# Antibody Fv swaps against the molybdopterin synthase sulfur carrier subunit

The target was the bacterial molybdopterin synthase sulfur carrier subunit.

Target sequence: MNLTIKYYAFLRDKAGVSSEVIDVDIRTAEELYNLLNEKYQFQIDKSQLRVAVNDEFVDFNTSLVGNDKVVFIPPVAGG

Starting Fv, numbered sequentially along each chain: VH: EVQLVESGGGLVKPGGSLKLSCAASGFTFSDYSMSWVRQTPEKRLEWVAMISDDGSKTYYPDSVKGRFTISRDNAKNTLYLQMSSLRSEDTAMYYCARLEYVNVADYWGQGTLVTVSS VL: DIQMTQSPASQSASLGESVTITCLASQTIYYGLAWYQQKPGKSPQLLIYAADFLADGVPSRFSGSGSGTKFSFKISSLQAEDFVSYYCQQYNSKVKTFGGGTKLEIK

Structure prediction before any mutation:
Amino acid sequence: MNLTIKYYAFLRDKAGVSSEVIDVDIRTAEELYNLLNEKYQFQIDKSQLRVAVNDEFVDFNTSLVGNDKVVFIPPVAGG
Amino acid sequence: EVQLVESGGGLVKPGGSLKLSCAASGFTFSDYSMSWVRQTPEKRLEWVAMISDDGSKTYYPDSVKGRFTISRDNAKNTLYLQMSSLRSEDTAMYYCARLEYVNVADYWGQGTLVTVSS
Amino acid sequence: DIQMTQSPASQSASLGESVTITCLASQTIYYGLAWYQQKPGKSPQLLIYAADFLADGVPSRFSGSGSGTKFSFKISSLQAEDFVSYYCQQYNSKVKTFGGGTKLEIK
Repeated sequence: MNLTIKYYAFLRDKAGVSSEVIDVDIRTAEELYNLLNEKYQFQIDKSQLRVAVNDEFVDFNTSLVGNDKVVFIPPVAGG
Repeated sequence: EVQLVESGGGLVKPGGSLKLSCAASGFTFSDYSMSWVRQTPEKRLEWVAMISDDGSKTYYPDSVKGRFTISRDNAKNTLYLQMSSLRSEDTAMYYCARLEYVNVADYWGQGTLVTVSS
Repeated sequence: DIQMTQSPASQSASLGESVTITCLASQTIYYGLAWYQQKPGKSPQLLIYAADFLADGVPSRFSGSGSGTKFSFKISSLQAEDFVSYYCQQYNSKVKTFGGGTKLEIK
């Protein structure tokens, strides 16, 4: 399925882009994060993040469908 | 440094129109969704419009839908709000805001005052 | 529309004390809540996003908590500059709504 991913803060730095469209065979936001974490070595546990799909906050176990926009929201380090 | 500078506010009669502008600098404007938020004389904050980074999607609350149009010119780093059929309850300070972290306003301009009075 | 009930509308406190401000959402907004500070004559400034993440440059005496429908904002060890107004905002839906605000006044 095709997904649009938008990156913020240090996730953007690690990915080297602010957004990308990827074609992947995954089912949930958690599976997507695990794939991207391995690819870009974000090295942050998903418990320290929030996730949004199509601009709405959701749980990581949320199912994704094609053309979803997925955002992983990290804390900005306290300064 | 991120800067947002609103202009175009003023006094207008009910039923009238105004176009607000917001000049953006200090960041890559085309990477960010943008919003207009107003503050009434009673100090209530009300969201009035949002536009995606490429301008392809716009959103409005029912209170202004059909009367207000948000737009942007990414080549000029400028956000706009066209207001029409203005009412006295539209009197407010209008703020331009940059959206980050799934549409939260991380930087606001200084505002431009719109007064709708007969 | 999602209504945000912010309380109290005003609060008095002394320097060095702690205060807590509450926002209740009329339906679940998950973590889609922000807190803003507004000094007199100035525009709002973001303090907290995603319920409990501090915005860049915000002092650690500010904190947020909660999810779903009930959210709290706490200022520990109040300083003189903290006696201003605070607003919550839900941004988990296409229609964004703000709480009514809390004016914090020095005792």

All structures and binding changes were predicted by computation, and none was measured in the laboratory.

## Light Y31Q

In the starting design, which was the first reference, light Y31 in CDR-L1 lay against target R50 and F57. If tested, the Y31Q candidate was expected to come out about level with the reference. Glutamine kept both contacts, suggesting that a ring was dispensable here. The swap was not retained.

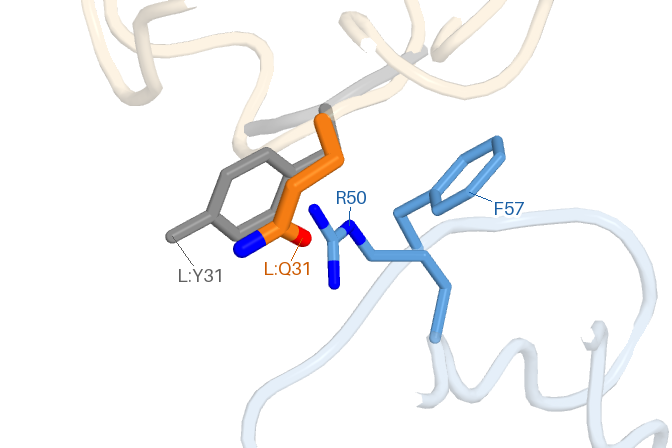
Light Y31Q near target R50 and F57, with the old side chain gray, the new one orange and target residues blue. Dashes in these pictures mark polar contacts in a single prediction; the discussion ignores those that don't recur across predictions.

## Light Y31D + light D52W

Light Y31 touched target R50 and F57, while light D52 in CDR-L2 formed a salt bridge with that arginine. In the predictions, this candidate performed worse than the reference. Light D31 kept both contacts and formed its own bridge, but light W52 only grazed the arginine, and light D56 left target V76. Relocating the negative charge apparently did not compensate.

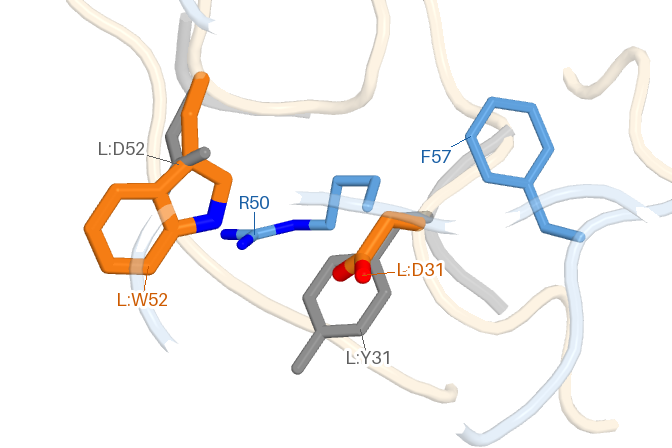
Light Y31D + light D52W with target R50 and F57.

## Light Y30H

Light Y30 in CDR-L1 rested on the target loop residues F57 and V58. With histidine installed, the Fv was predicted to be a superior binder and became the reference. Histidine retained only the contact with target F57, so the contacts did not explain the gain.

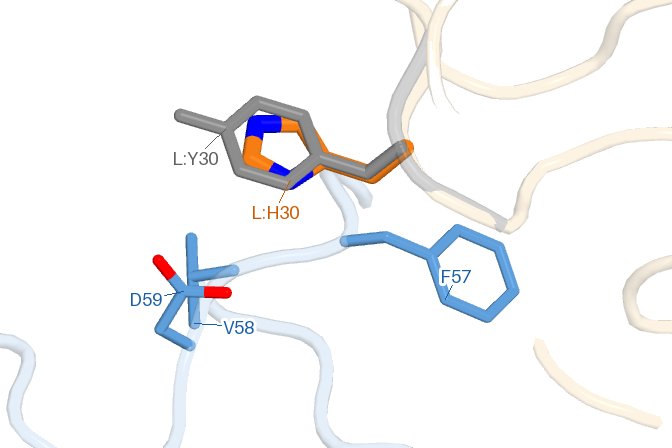
Light Y30H beside target F57, V58 and D59.

## Light Y49V + light D56W

Light Y49, a framework residue, contacted target I73 and V76 and hydrogen-bonded to the backbone of target P74 and V76. Light D56 in CDR-L2 also touched target V76. Together, the swaps worsened modelled binding. Light W56 reached target A77, G78 and G79, but light V49 made no stable contact. Valine was probably too short to replace the ring, although neither swap was isolated.

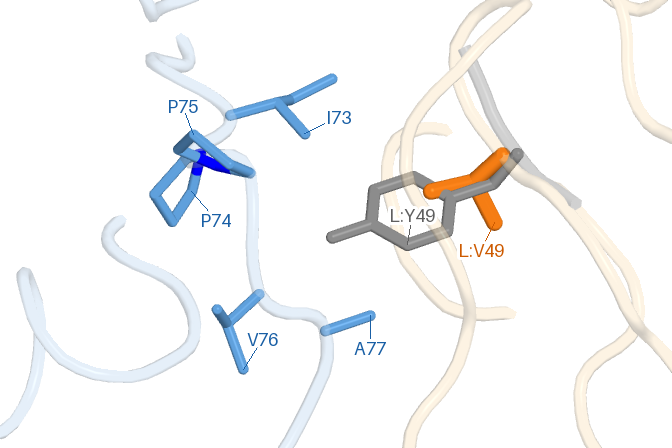
Light Y49V with target residues I73 to A77.

## Light Y31T + light N92W

Light Y31 touched target R50 and F57, and light N92 in CDR-L3 both contacted that phenylalanine and hydrogen-bonded to its backbone. Once these swaps were introduced, the predicted interaction weakened greatly. The Fv could not be placed reliably, leaving its new contacts unknown. Crowding by tryptophan was one possible cause.

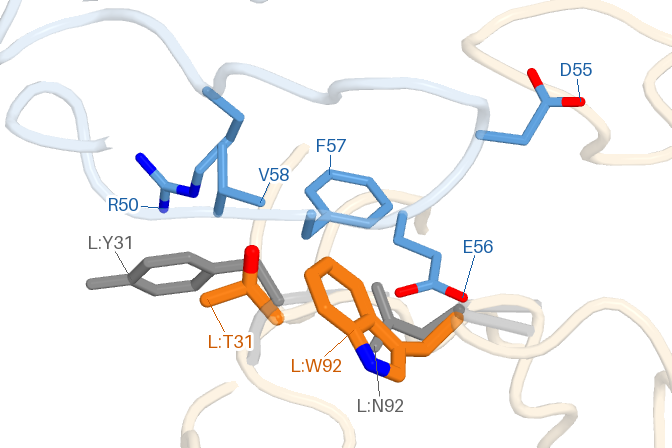
Light Y31T + light N92W laid onto the earlier design's pose, with target R50 and D55 to V58.

## Light F53L

Light F53 in CDR-L2 sat against target R50, P74 and P75. Versus the reference, F53L was predicted to bind worse. Leucine reached only target P75. Heavy E100 also lost a salt bridge to target R12, while target V76 lost its hydrogen bond from light Y49 and its contact with light D56. A flat ring probably covered the arginine and prolines better than a branched side chain.

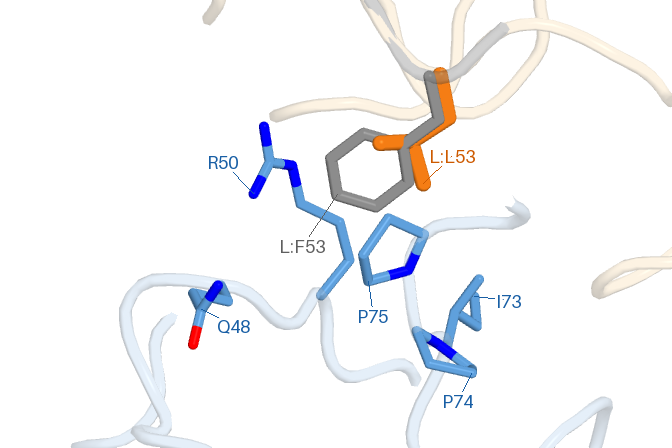
Light F53L with target Q48, R50 and I73 to P75.

## Light A50E

Light A50 in CDR-L2 touched target F57. If tested, A50E was expected to fall far behind the reference. Glutamate contacted target R50, F57 and I73 without forming a salt bridge, and target F57 gained heavy V102 as a partner but lost light Y31. The likely cost was burying a larger, charged group in a tight, mostly hydrophobic space.

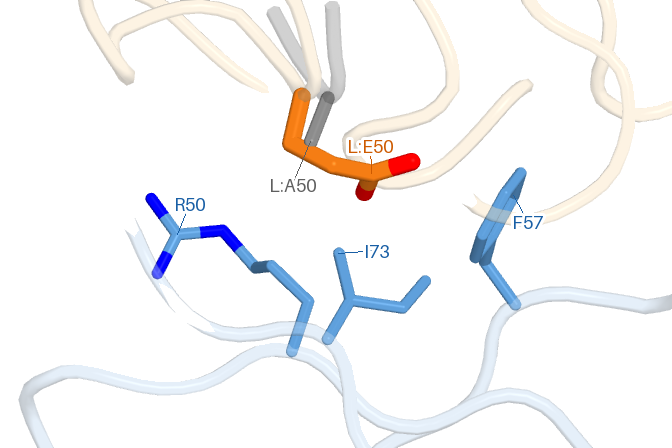
Light A50E among target R50, F57 and I73.

## Light F53L + light Y91N

Light F53 covered target R50, P74 and P75, and light Y91 in CDR-L3 met target F57. Against the target, this candidate's computed performance was worse than the reference's. Leucine again held only target P75, and asparagine merely brushed target D55 and F57. Because F53L was unfavorable alone, the contribution of Y91N remained unclear.

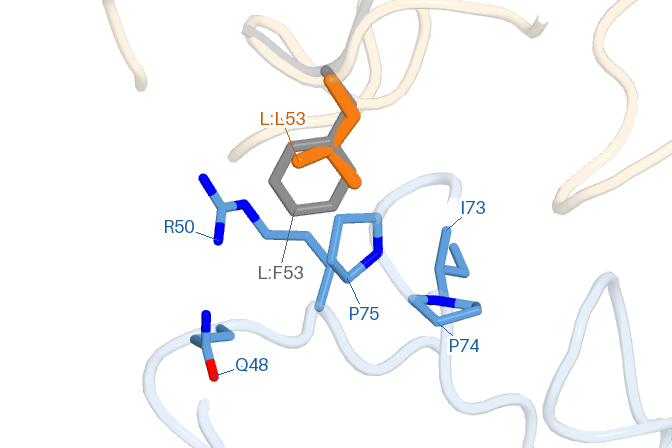
Light F53L near target Q48, R50 and I73 to P75.

## Light G32T + light D56P

Light G32 in CDR-L1 made marginal contact with target F57, and light D56 touched target V76. With both swaps installed, the Fv was predicted to be a far inferior binder. Threonine pressed against target F57, which lost its contact with light H30 and its hydrogen bond from light N92. Proline scarcely reached target V76, which lost its bond from light Y49. Added bulk at light 32 may have displaced its neighbors, though proline could also have distorted CDR-L2.

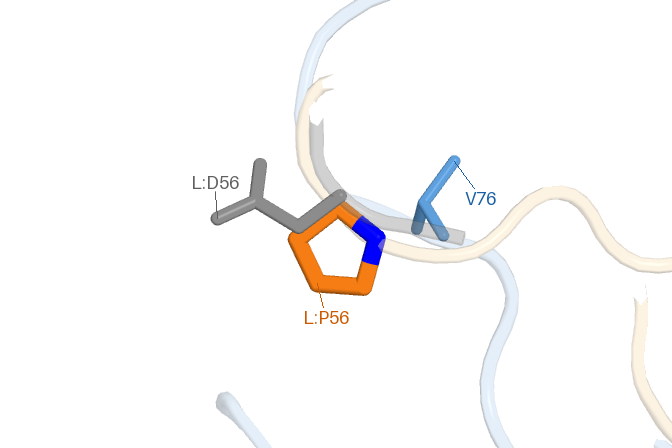
Light D56P beside target V76.

## Light Y49F + light N92G

Light Y49 contacted target I73 and V76 and bonded to the backbone of target P74 and V76, while light N92 touched and hydrogen-bonded to target F57. This pair improved modelled binding and was carried forward as the reference.

Lacking the hydroxyl, light F49 kept only a contact with target V76. Light G92 bonded to target F57 backbone to backbone. Elsewhere, heavy V102 reached target F57, light H30 reached target V58, and light A50 gained a backbone hydrogen bond with target R50. The heavy E100 bridge to target R12 and the light D56 contact were lost. Glycine may have let CDR-L3 settle closer, but neither swap could be credited alone.

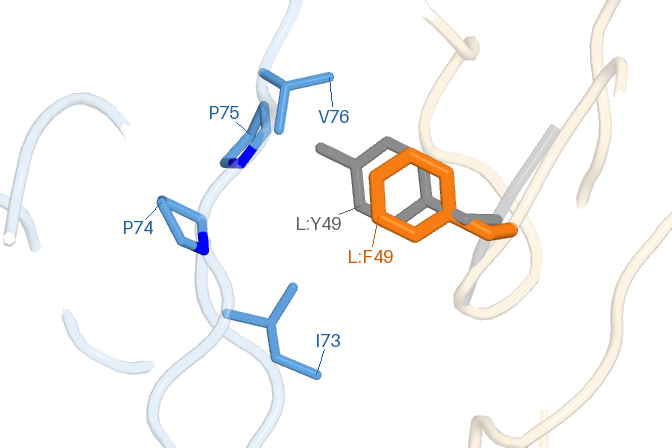
Light Y49F with target residues I73 to V76.

## Heavy Y101M + light Y91W

Heavy Y101 in CDR-H3 touched target Y8 and V76, and light Y91 touched target F57. Once both were swapped, the computed interaction weakened. Methionine contacted target Y8 and I73 and tryptophan stayed on target F57, but light A50 lost its bond with target R50. The larger ring may have fitted poorly, although its effect was not isolated.

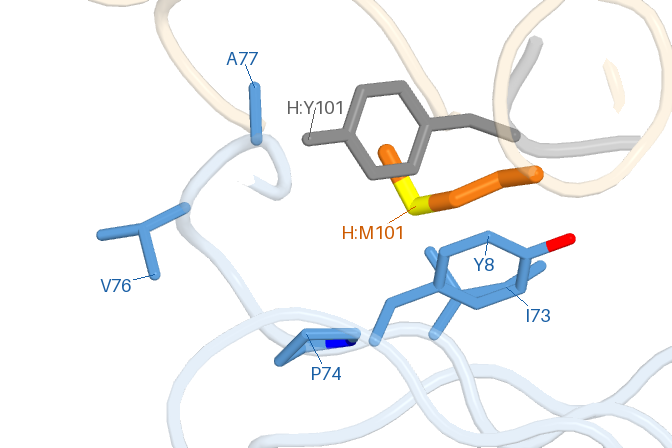
Heavy Y101M with target Y8, I73, P74, V76 and A77.

## Light H30Y

Light H30 now contacted target F57, V58 and D59 and hydrogen-bonded to the backbone of the first. Versus the reference, the return to tyrosine was predicted to bind about equally well. Tyrosine kept those contacts without the hydrogen bond, suggesting that histidine's earlier advantage depended on its surroundings. Histidine stayed in the reference.

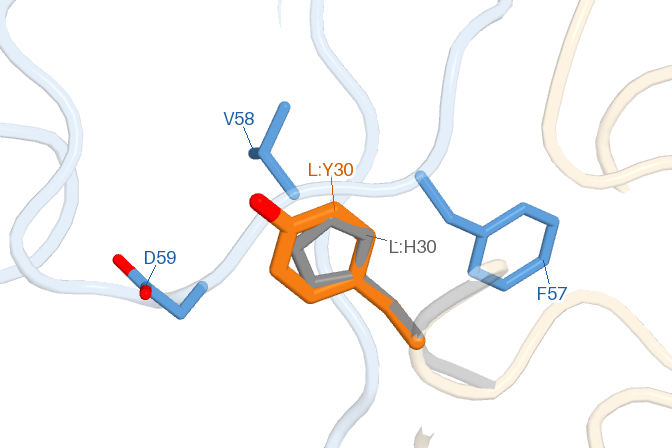
Light H30Y beside target F57, V58 and D59.

## Heavy Y101F + light G92V

Heavy Y101 lay against target Y8 and V76, and light G92 shared a backbone hydrogen bond with target F57. In a test, this candidate was expected to trail the reference by a wide margin. Heavy F101 kept its contacts and added target I73, whereas light V92 had no lasting contact. Hydrogen bonds from light H30 and A50 also disappeared. Branched valine was the likelier cause, since it may have prevented the close approach that glycine allowed.

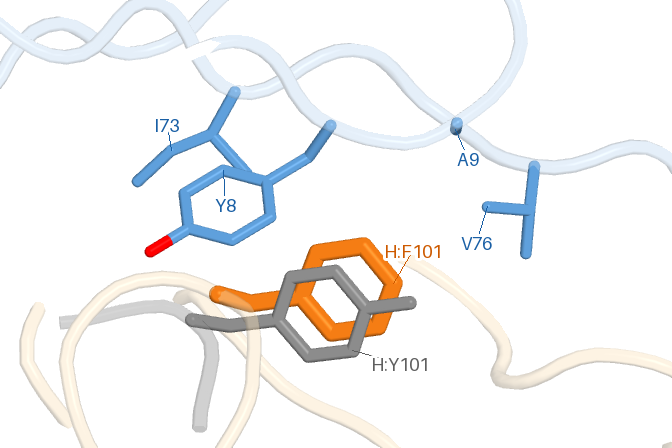
Heavy Y101F with target Y8, A9, I73 and V76.

## Heavy Y101M + light F49Y

Heavy Y101 touched target Y8 and V76, and light F49 touched the same valine. With these swaps installed, the Fv was modelled as a superior binder and became the reference. Methionine contacted target Y8 and P74. Light Y49 met target I73, P75 and V76 and again bonded to the backbone of target P74 and V76. Those restored bonds plausibly helped offset losses elsewhere, including the light A50 hydrogen bond, but methionine's share could not be separated.

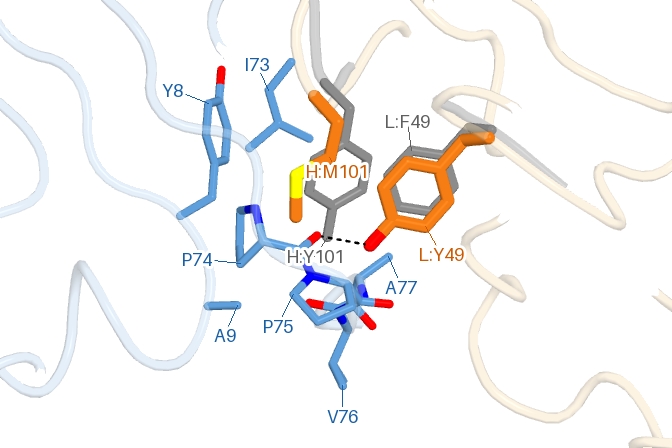
Heavy Y101M + light F49Y with target Y8, A9 and I73 to A77.

## Heavy V102S + light Y31F

Heavy V102 in CDR-H3 nestled against target D55 and the target strand residues A52, V71 and I73. Light Y31 touched target R50 and F57. The pair worsened predicted binding. Light F31 kept both contacts, but serine only skimmed the patch that valine had filled. Lost hydrophobic packing probably outweighed a new hydrogen bond from heavy N103 to target D55.

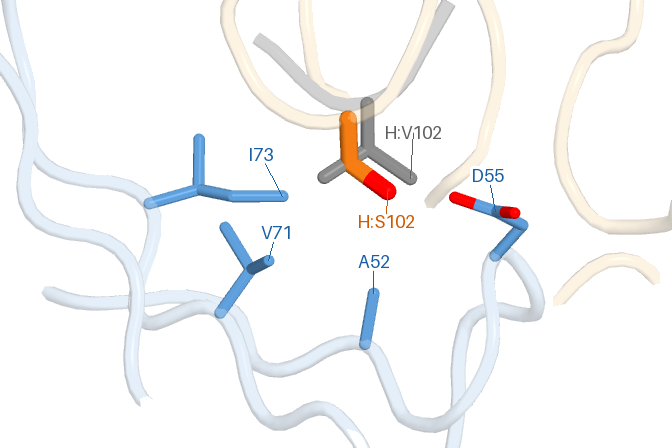
Heavy V102S with target A52, D55, V71 and I73.

## Light Y31Q + light Y91V

Light Y31 and Y91 both contacted target F57, and the former also touched target R50. Once both rings were replaced, the modelled interaction weakened sharply. Glutamine held only target R50, valine hardly reached target D55 and F57, and light A50 lost target F57. Since Y31Q alone had been roughly neutral in the starting design, Y91V or the combined loss of both rings was the likely cause.

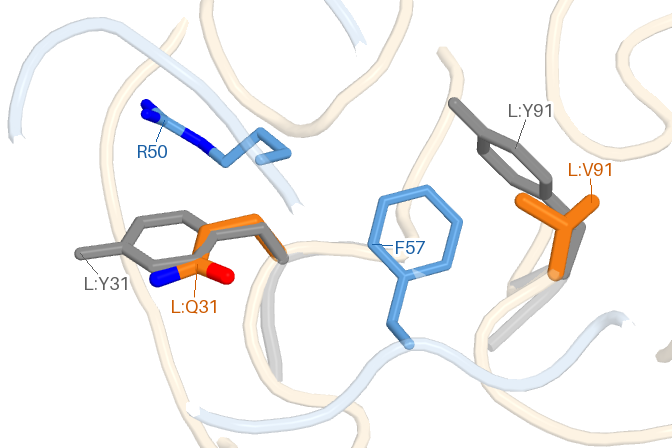
Light Y31Q + light Y91V with target R50 and F57.

## Light Y30H + light N92G + heavy Y101M

The best design carried these three swaps, with light 49 restored to tyrosine. It was predicted to bind far better than the starting Fv, and its interface was modelled with confidence.

Final sequence: VH: EVQLVESGGGLVKPGGSLKLSCAASGFTFSDYSMSWVRQTPEKRLEWVAMISDDGSKTYYPDSVKGRFTISRDNAKNTLYLQMSSLRSEDTAMYYCARLEMVNVADYWGQGTLVTVSS VL: DIQMTQSPASQSASLGESVTITCLASQTIHYGLAWYQQKPGKSPQLLIYAADFLADGVPSRFSGSGSGTKFSFKISSLQAEDFVSYYCQQYGSKVKTFGGGTKLEIK

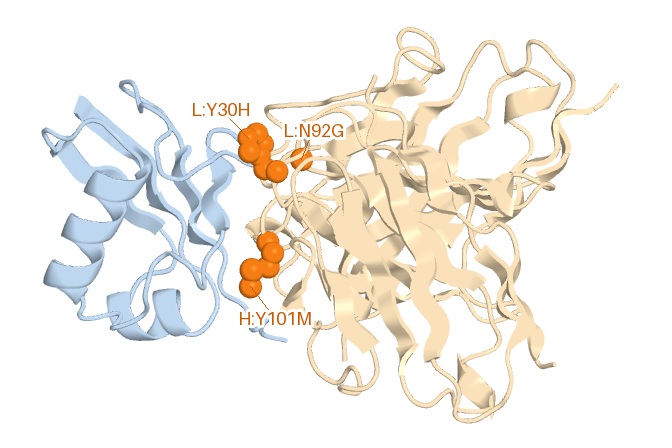
The final complex, with the target pale blue, the binder pale orange and side chains that differ from the start as orange spheres.

## What the target wanted from a binder

The predictions favored a close fit around target F57, made by tyrosine at light 91, small residues at light 32 and 50, and a backbone hydrogen bond from glycine at light 92. Light 30 accepted histidine or, in a later design, tyrosine. Light 31 tolerated glutamine as a single swap.

Along target I73 to V76, they favored aromatic rings: phenylalanine at light 53, and a ring at light 49, where tyrosine could also bond to the target backbone. Light D52 supplied a negative charge for target R50. On the heavy chain, hydrophobic V102 filled the strand patch, while E100 and M101 covered target Y8.

The predictions disfavored glutamate at light 50 and leucine at light 53. Paired swaps also argued, less directly, against bulky or branched residues at light 32 and 92, replacing light Y91 or D52, removing the ring at light 49, and placing a small polar residue at heavy 102.